# Reviewing a minibinder against a colicin D immunity domain protein

A glycine sat in the middle of the binding site, leaving a gap among the side chains of an acidic helix. It belonged to a colicin D immunity protein domain-containing protein from Betaproteobacteria, of which the sequence below may be one domain. Every structure here, and every gain, loss or tie, was computed rather than measured.

Target: MSNAAVEYGLLLKKFLDGAISVDEFRVTYFDRFKNEGRLNEPLFNLLDELFGDVDSFTTDQELLDENPEFYLDEKGLREKVQNVANRLSVLIYFENSK

Starting 80-residue minibinder: MSELLKELVAKLEEFYAENPEEIEELIRAAKGKGREAEPVVREFRRAFRKKYNELLFRMRGNPDADDIIVSFFEEIFERV

Folding the sequences together gives this model.
Amino acid sequence: MSNAAVEYGLLLKKFLDGAISVDEFRVTYFDRFKNEGRLNEPLFNLLDELFGDVDSFTTDQELLDENPEFYLDEKGLREKVQNVANRLSVLIYFENSK
Amino acid sequence: MSELLKELVAKLEEFYAENPEEIEELIRAAKGKGREAEPVVREFRRAFRKKYNELLFRMRGNPDADDIIVSFFEEIFERV
């Protein structure tokens, strides 16, 4: 359980640091999360939220203009990923404090 | 597993049945702009996942769940 959360934290950091591209991050994240059976409910809910954010990424300017509440450009995606990474660190901290 | 998959299909049908005209109007608008299914399906998938997140938690680790959700909305898109 705790190893899964740490592994997601490392993946998010790679993306935020620019070590992997948006495309590499999206493919890796979708594949990992769809097959991830180790998560407790708070972690699942957080990472399912991120699944939706990653899924909302688009390079199509018409979609970005028409539904900016749903679609994210790269800057928006990075802001969402940073927010989730911060919240994930808090959940890992609470697990380690037990 | 087949029990959870059956429940998923039932919830997808319920999700559609609650607002069929709204869903179909969004699809017709997208088709009117020449769009493929993918963007519209992504919007419906996120809405469905938010509404039925407890079921999706119970199904975690089963990649068939997402495939079924996507296929359900793709079939509606094609039909409209």

Binder helix 3 faced target D48, D53 and D55, which surrounded that glycine, G52. On one side, binder K33 and R35 reached toward target E66; on the other, binder helix 4 and the following loop covered target F44. Each candidate made swaps in the incumbent, the best binder up to that point.

## 1. K33E and L56Y

With K33E and L56Y, the candidate ranked far worse than the start. Binder K33, in helix 2, had formed a salt bridge with target E66, and binder L56, in helix 4, had rested on target F44. The candidate could not be placed reliably, so charge repulsion and crowding by the tyrosine remained only plausible explanations.

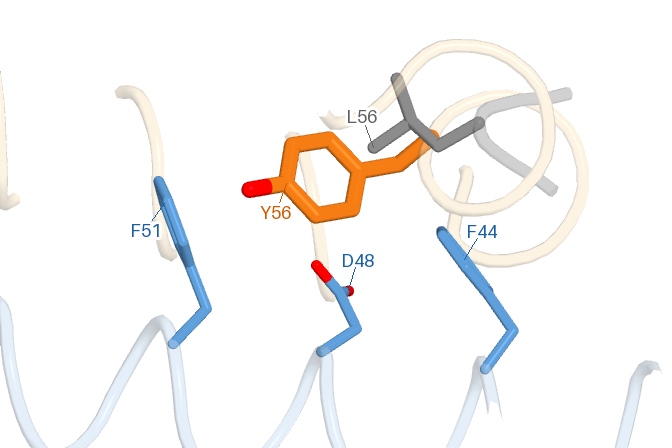
L56Y laid onto the earlier pose, with the old side chain gray, the new one orange, and target F44, D48 and F51 blue. The close-ups each come from a single predicted structure, whose polar contacts are dashed; the text follows the consensus of the predictions, so the two can differ.

## 2. R46K and N53K

Swapping in R46K and N53K lowered predicted affinity. In helix 3, lysine kept the arginine's salt bridge to target D53 and hydrogen bond to target S56, but lost the hydrogen bond to the backbone of target G52 and the packing against D53. Binder position 53, in helix 4, only grazed the target either way, which made the loss of arginine's broad, hydrogen-bonding head the likelier cause.

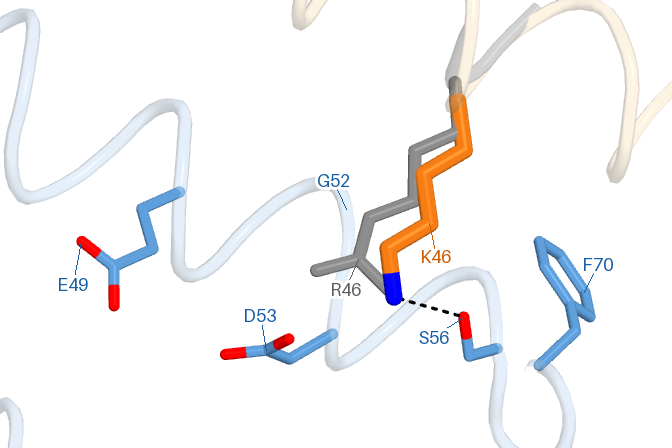
R46K beside target G52, D53, S56 and F70.

## 3. R45K and D64R

The pair R45K and D64R ranked better and became the incumbent. Binder K45, in helix 3, preserved the salt bridge to target D55 but gave up packing on target F51, while binder R42 gained contact with target F70. Binder position 64, in helix 5, had no lasting contact before or after. Its new positive charge may have suited the acidic target, but neither swap could be credited alone.

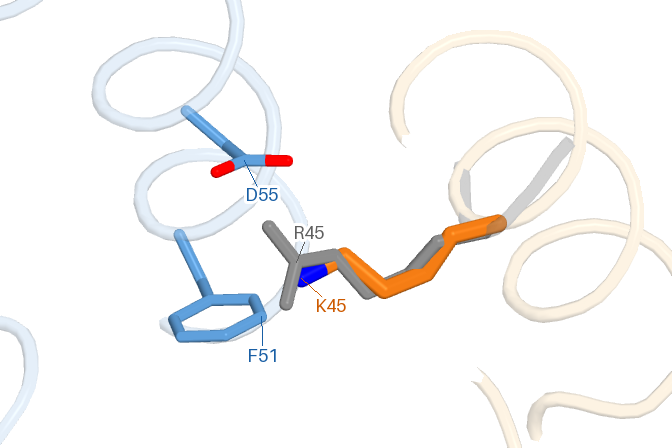
R45K with target F51 and D55.

## 4. R42M and R46K

R42M combined with R46K sent computed binding sharply down. In helix 3, binder M42 still lay against target D55 but lost contact with target F70 and the hydrogen bonds to the target backbone at D55 and F57. Binder K46 lacked those that the incumbent's arginine made to the target backbone at E49 and G52. Removing both anchors together probably loosened the helix's hold.

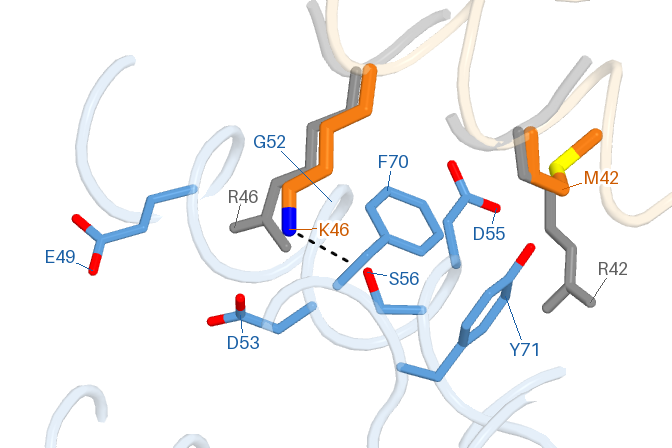
R42M and R46K near target G52, D53, D55 and F70.

## 5. P39D and N53Y

P39D and N53Y left the ranking about level, and the incumbent stayed. Like the proline in helix 3, binder D39 sat against target L63 and bonded to target Y71 through its backbone, an interaction that needs no particular side chain. Binder Y53 merely brushed target E41, F44 and N45.

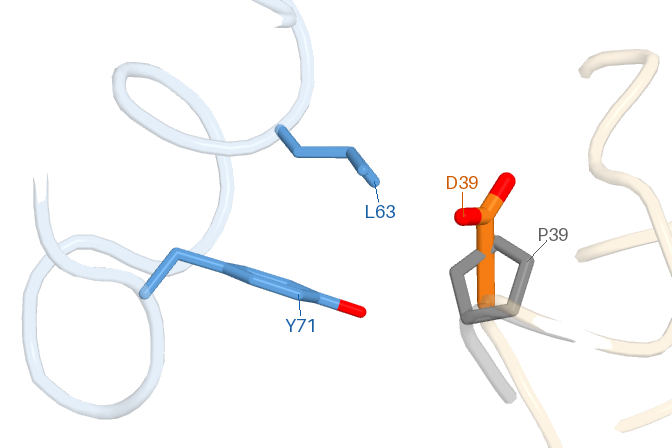
P39D next to target L63 and Y71.

## 6. R35Y and R49K

The candidate carrying R35Y and R49K was a much poorer predicted binder. Binder loop residue R35 had paired with target E62 and E66; the uncharged tyrosine instead met target N67 and F70. The pose shifted, and binder P39 lost hold of target L63 and Y71. In helix 3, binder K49 kept the salt bridge to target D48 but no longer lay on target F51, so either swap could have contributed.

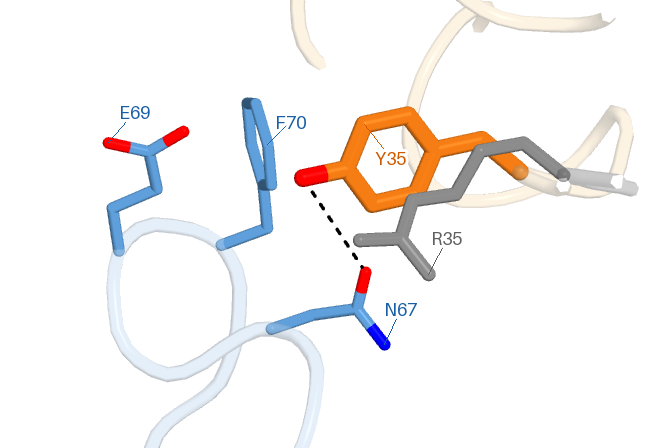
R35Y near target N67, E69 and F70, with the old binder laid onto the new pose.

## 7. L56Y and F57R

Together, L56Y and F57R were computed to be strongly unfavorable. Both original helix 4 residues had covered target F44, with binder F57 also touching target N40 and E41. No dependable pose emerged to show new contacts, but a bulkier ring and a charged side chain may have spoiled this hydrophobic patch.

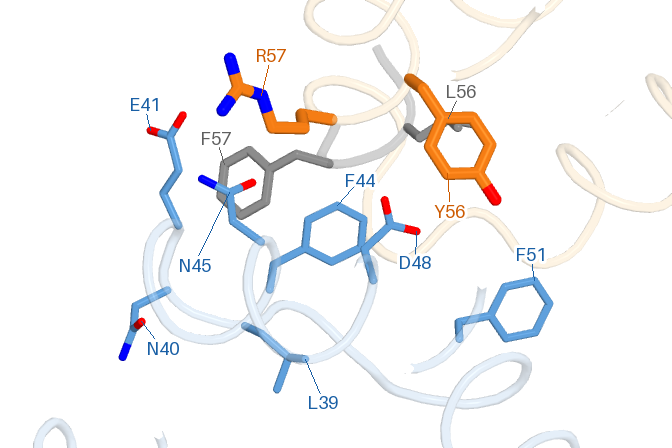
L56Y and F57R with target N40, E41, F44 and D48.

## 8. E43Q and N53K

With E43Q and N53K, predicted affinity was higher, and both swaps were carried forward. Binder Q43, in helix 3, retained the packing on target F70 and Y71 and the hydrogen bond to Y71, and added a hydrogen bond to target N67. Binder K53 still only skimmed target F44 and N45. The gain could have come from the amide, which donates as well as accepts hydrogen bonds, or from both swaps making the binder more positive.

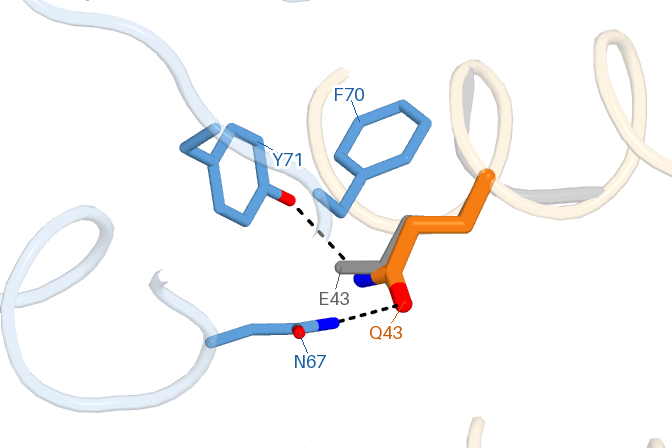
E43Q among target N67, F70 and Y71.

## 9. R46G and P63A

R46G and P63A brought computed binding down. Glycine erased the binder arginine's whole network with target E49, G52, D53, S56 and F70. In helix 5, binder A63 stayed against target K34 and added a backbone hydrogen bond to it. That bond may have softened the loss, although its effect was not separated.

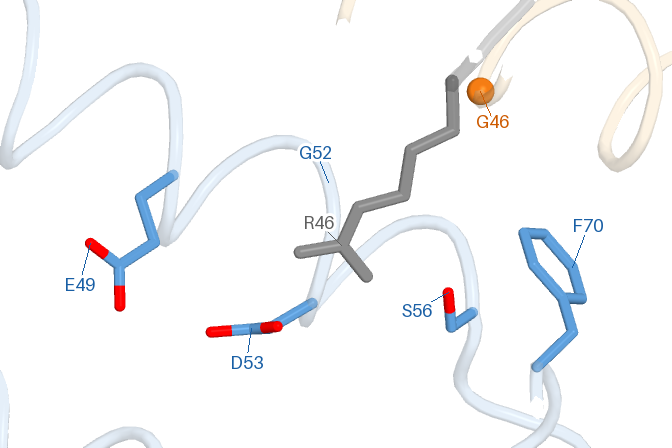
R46G opposite target G52, D53, S56 and F70.

## 10. R46D and R60K

A candidate with R46D and R60K ranked far worse. Binder D46 held only the contact with target F70, and its negative charge was presumably unwelcome near target D53. In the loop after helix 4, binder K60 still touched target G37 and F44 but lost the arginine's hydrogen bond to the backbone of target L39.

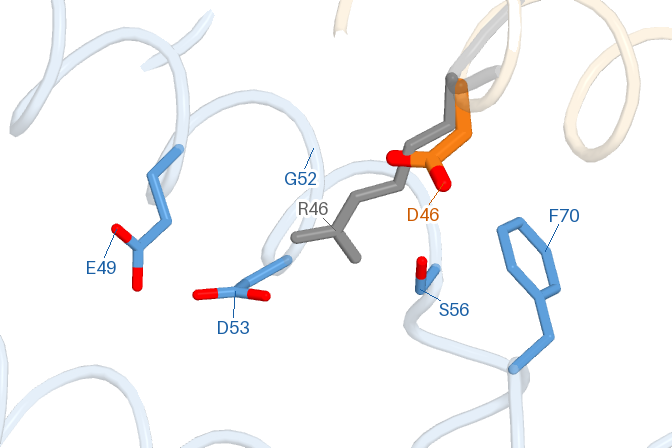
R46D facing target E49, D53 and F70.

## 11. K33A and L56Y

K33A paired with L56Y gave much lower predicted affinity. Alanine removed the salt bridge to target E66. The tyrosine reached target F44 and D48, but binder Q43 lost its packing on target Y71, binder R60 on target G37, and binder D66 on target F51. These scattered losses suggested a less snug fit, despite a new hydrogen bond from binder R49 to the backbone of target D48.

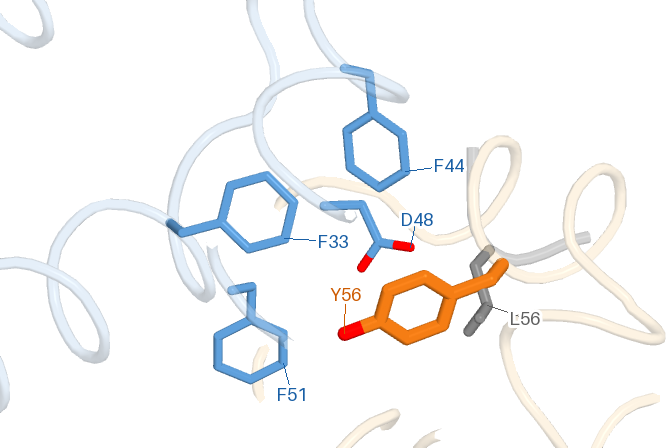
L56Y with target F33, F44, D48 and F51.

## 12. R42K and K53F

After R42K and K53F, computed binding was essentially unchanged, and neither was kept. Binder K42 maintained the hydrogen bond to the backbone of target D55, lost that to target F57, and still held a positive charge near target R26. Binder F53 remained at the rim, apparently with little surface against which to bury its ring.

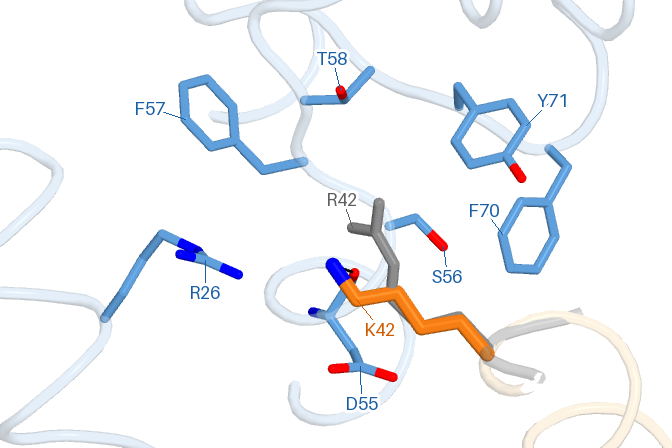
R42K near target R26, D55, F57 and F70.

## 13. R42K and K45R

R42K with the reversion K45R ranked about the same as the incumbent, which was retained. Binder K42 behaved as before, and binder R45 made the same salt bridge to target D55 as lysine had, suggesting that either basic residue could serve. Binder R35 lost its salt bridge to target E62 without an evident overall cost.

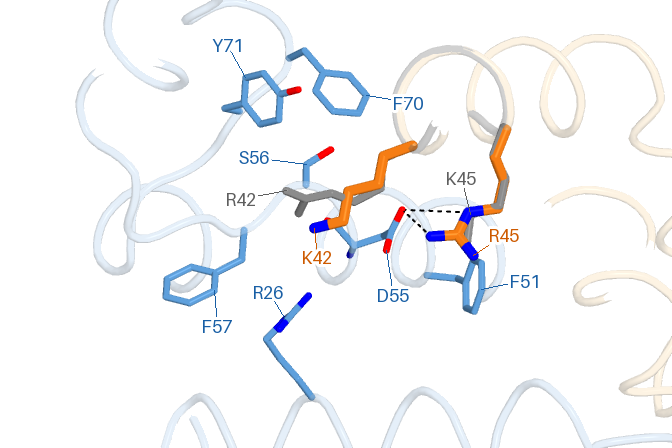
R42K and K45R around target R26, F51 and D55.

## 14. R42L and R60H

R42L and R60H made a poorer predicted binder. Leucine packed against target D55 and F70 without the arginine's hydrogen bonds, while histidine bonded to the target backbone at G37 and L39. Elsewhere, binder Q43 lost its hydrogen bond to target N67 and its packing on target Y71. With gains and losses mixed, the contacts did not identify which swap was responsible.

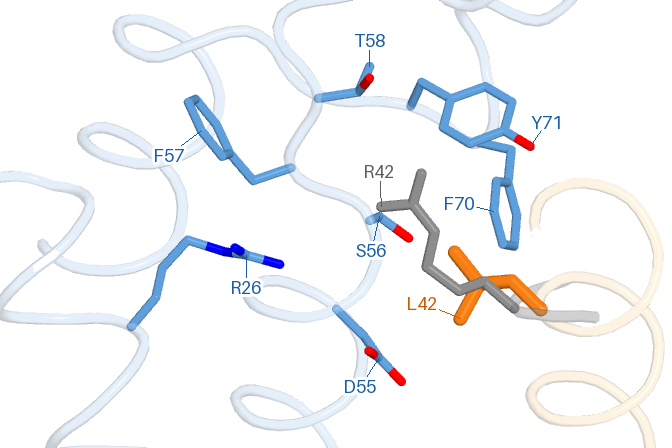
R42L beside target R26, D55 and F70.

## 15. F44L and I76V

The binder swaps F44L and I76V were computed to be roughly neutral and were not adopted. These positions, in helices 3 and 5, made no persistent contact with the target before or after. Smaller hydrophobic side chains seemed to be tolerated there, though binder Q43 slipped out of packing with target Y71.

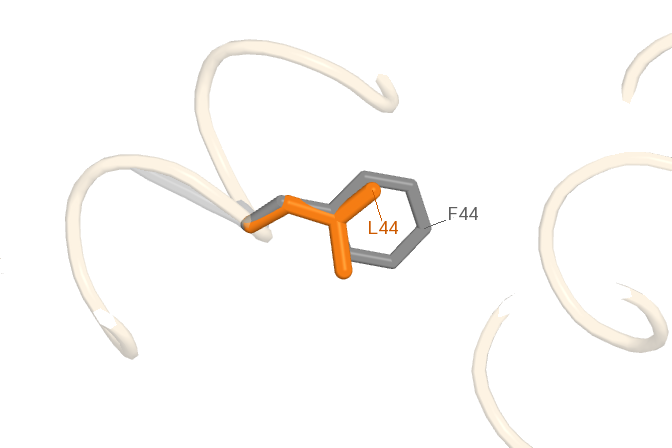
Binder swap F44L, with no target residue close enough to be drawn.

## 16. R49E and L56Y

With R49E and L56Y, computed binding fell steeply. Binder R49 had paired with target D48 and lain across target F51, so glutamate would be expected to turn attraction into repulsion. The complex was too uncertain to confirm this, and the tyrosine, which replaced the leucine on target F44, had already accompanied other large losses.

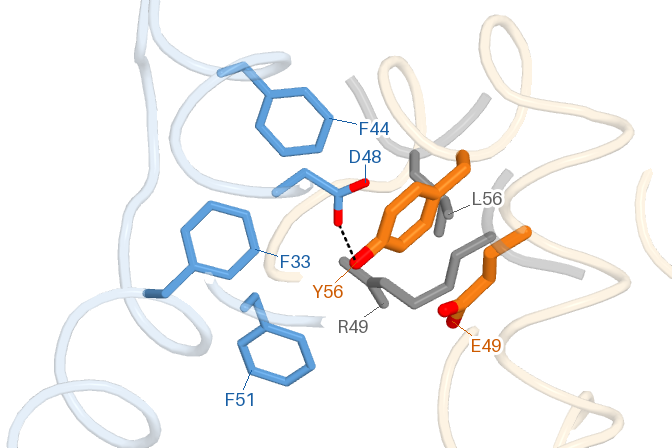
R49E and L56Y with target F44, D48 and F51.

## 17. R35I and R46Q

The combination of R35I and R46Q ranked much worse. Binder I35 hardly reached target L63 and E66 and could form no salt bridge. Binder Q46 stayed over target G52 and F70 and hydrogen-bonded to target D55, but lost the bonds to target D53, S56 and the helix backbone. Stripping positive charge from both acidic patches was the likely cost.

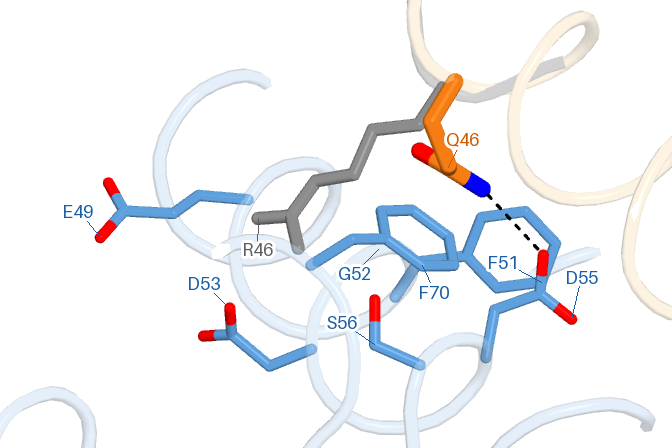
R46Q near target G52, D53, D55 and F70.

## 18. R42V and L56M

R42V and L56M raised predicted affinity, making this candidate the incumbent. Binder V42 kept the packing on target D55 and F70, giving up hydrogen bonds to the target backbone but also removing a like charge near target R26. Binder M56 lay on target F44 as leucine had. Charge relief alone seemed insufficient, since methionine and leucine at binder position 42 had offered it in poorer candidates. Valine's compact shape, the flexibility of M56 or the different partner swaps might have made the difference.

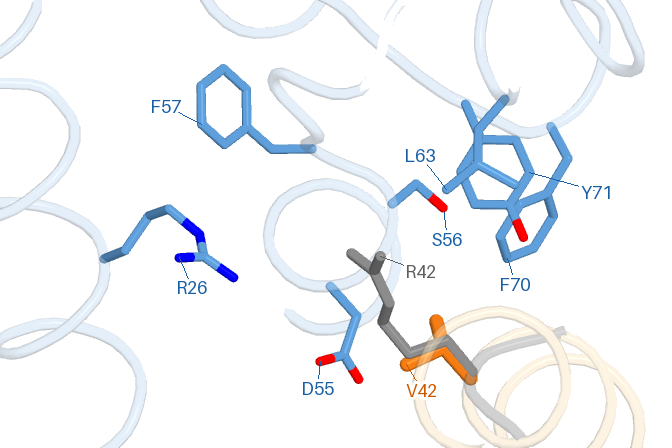
R42V with target R26, D55 and F70.

## The final design and what this target favored

Candidate 18 was the best overall and ranked far better than the start, with a confidently predicted interface. It carried R42V, E43Q, R45K, N53K, L56M and D64R.

Final sequence: MSELLKELVAKLEEFYAENPEEIEELIRAAKGKGREAEPVVVQFKRAFRKKYKELMFRMRGNPRADDIIVSFFEEIFERV

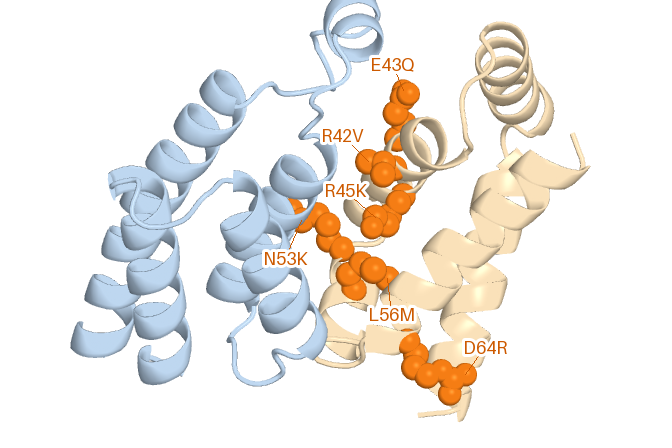
The final complex, with the target pale blue, the binder pale orange, and side chains that differ from the start as orange spheres.

Because swaps always came in pairs, preferences at single positions remained inferences. The predictions favored a positive binder face along the target's acidic helix, centered on R46, which lay over target G52 and bonded to target D53, S56 and the backbone. Every candidate that replaced it ranked worse, even with lysine. They also favored keeping binder R49 opposite target D48, binder K33 and R35 near target E66, and either lysine or arginine at binder position 45 for target D55.

Around that core, the best predicted binder placed uncharged V42 and Q43 against target F70, with the glutamine bonding to target N67 and Y71. Over target F44, the predictions favored methionine or leucine at binder position 56, alongside binder F57 and R60. Binder G61 and D66 held the target's edge at E36 and K34 but were never varied, while binder position 53 accepted varied side chains.

The predictions argued against tyrosine at binder position 56, present only in candidates that ranked far worse, and against neutral or acidic replacements at binder positions 33, 35 and 46 or a charge reversal at 49.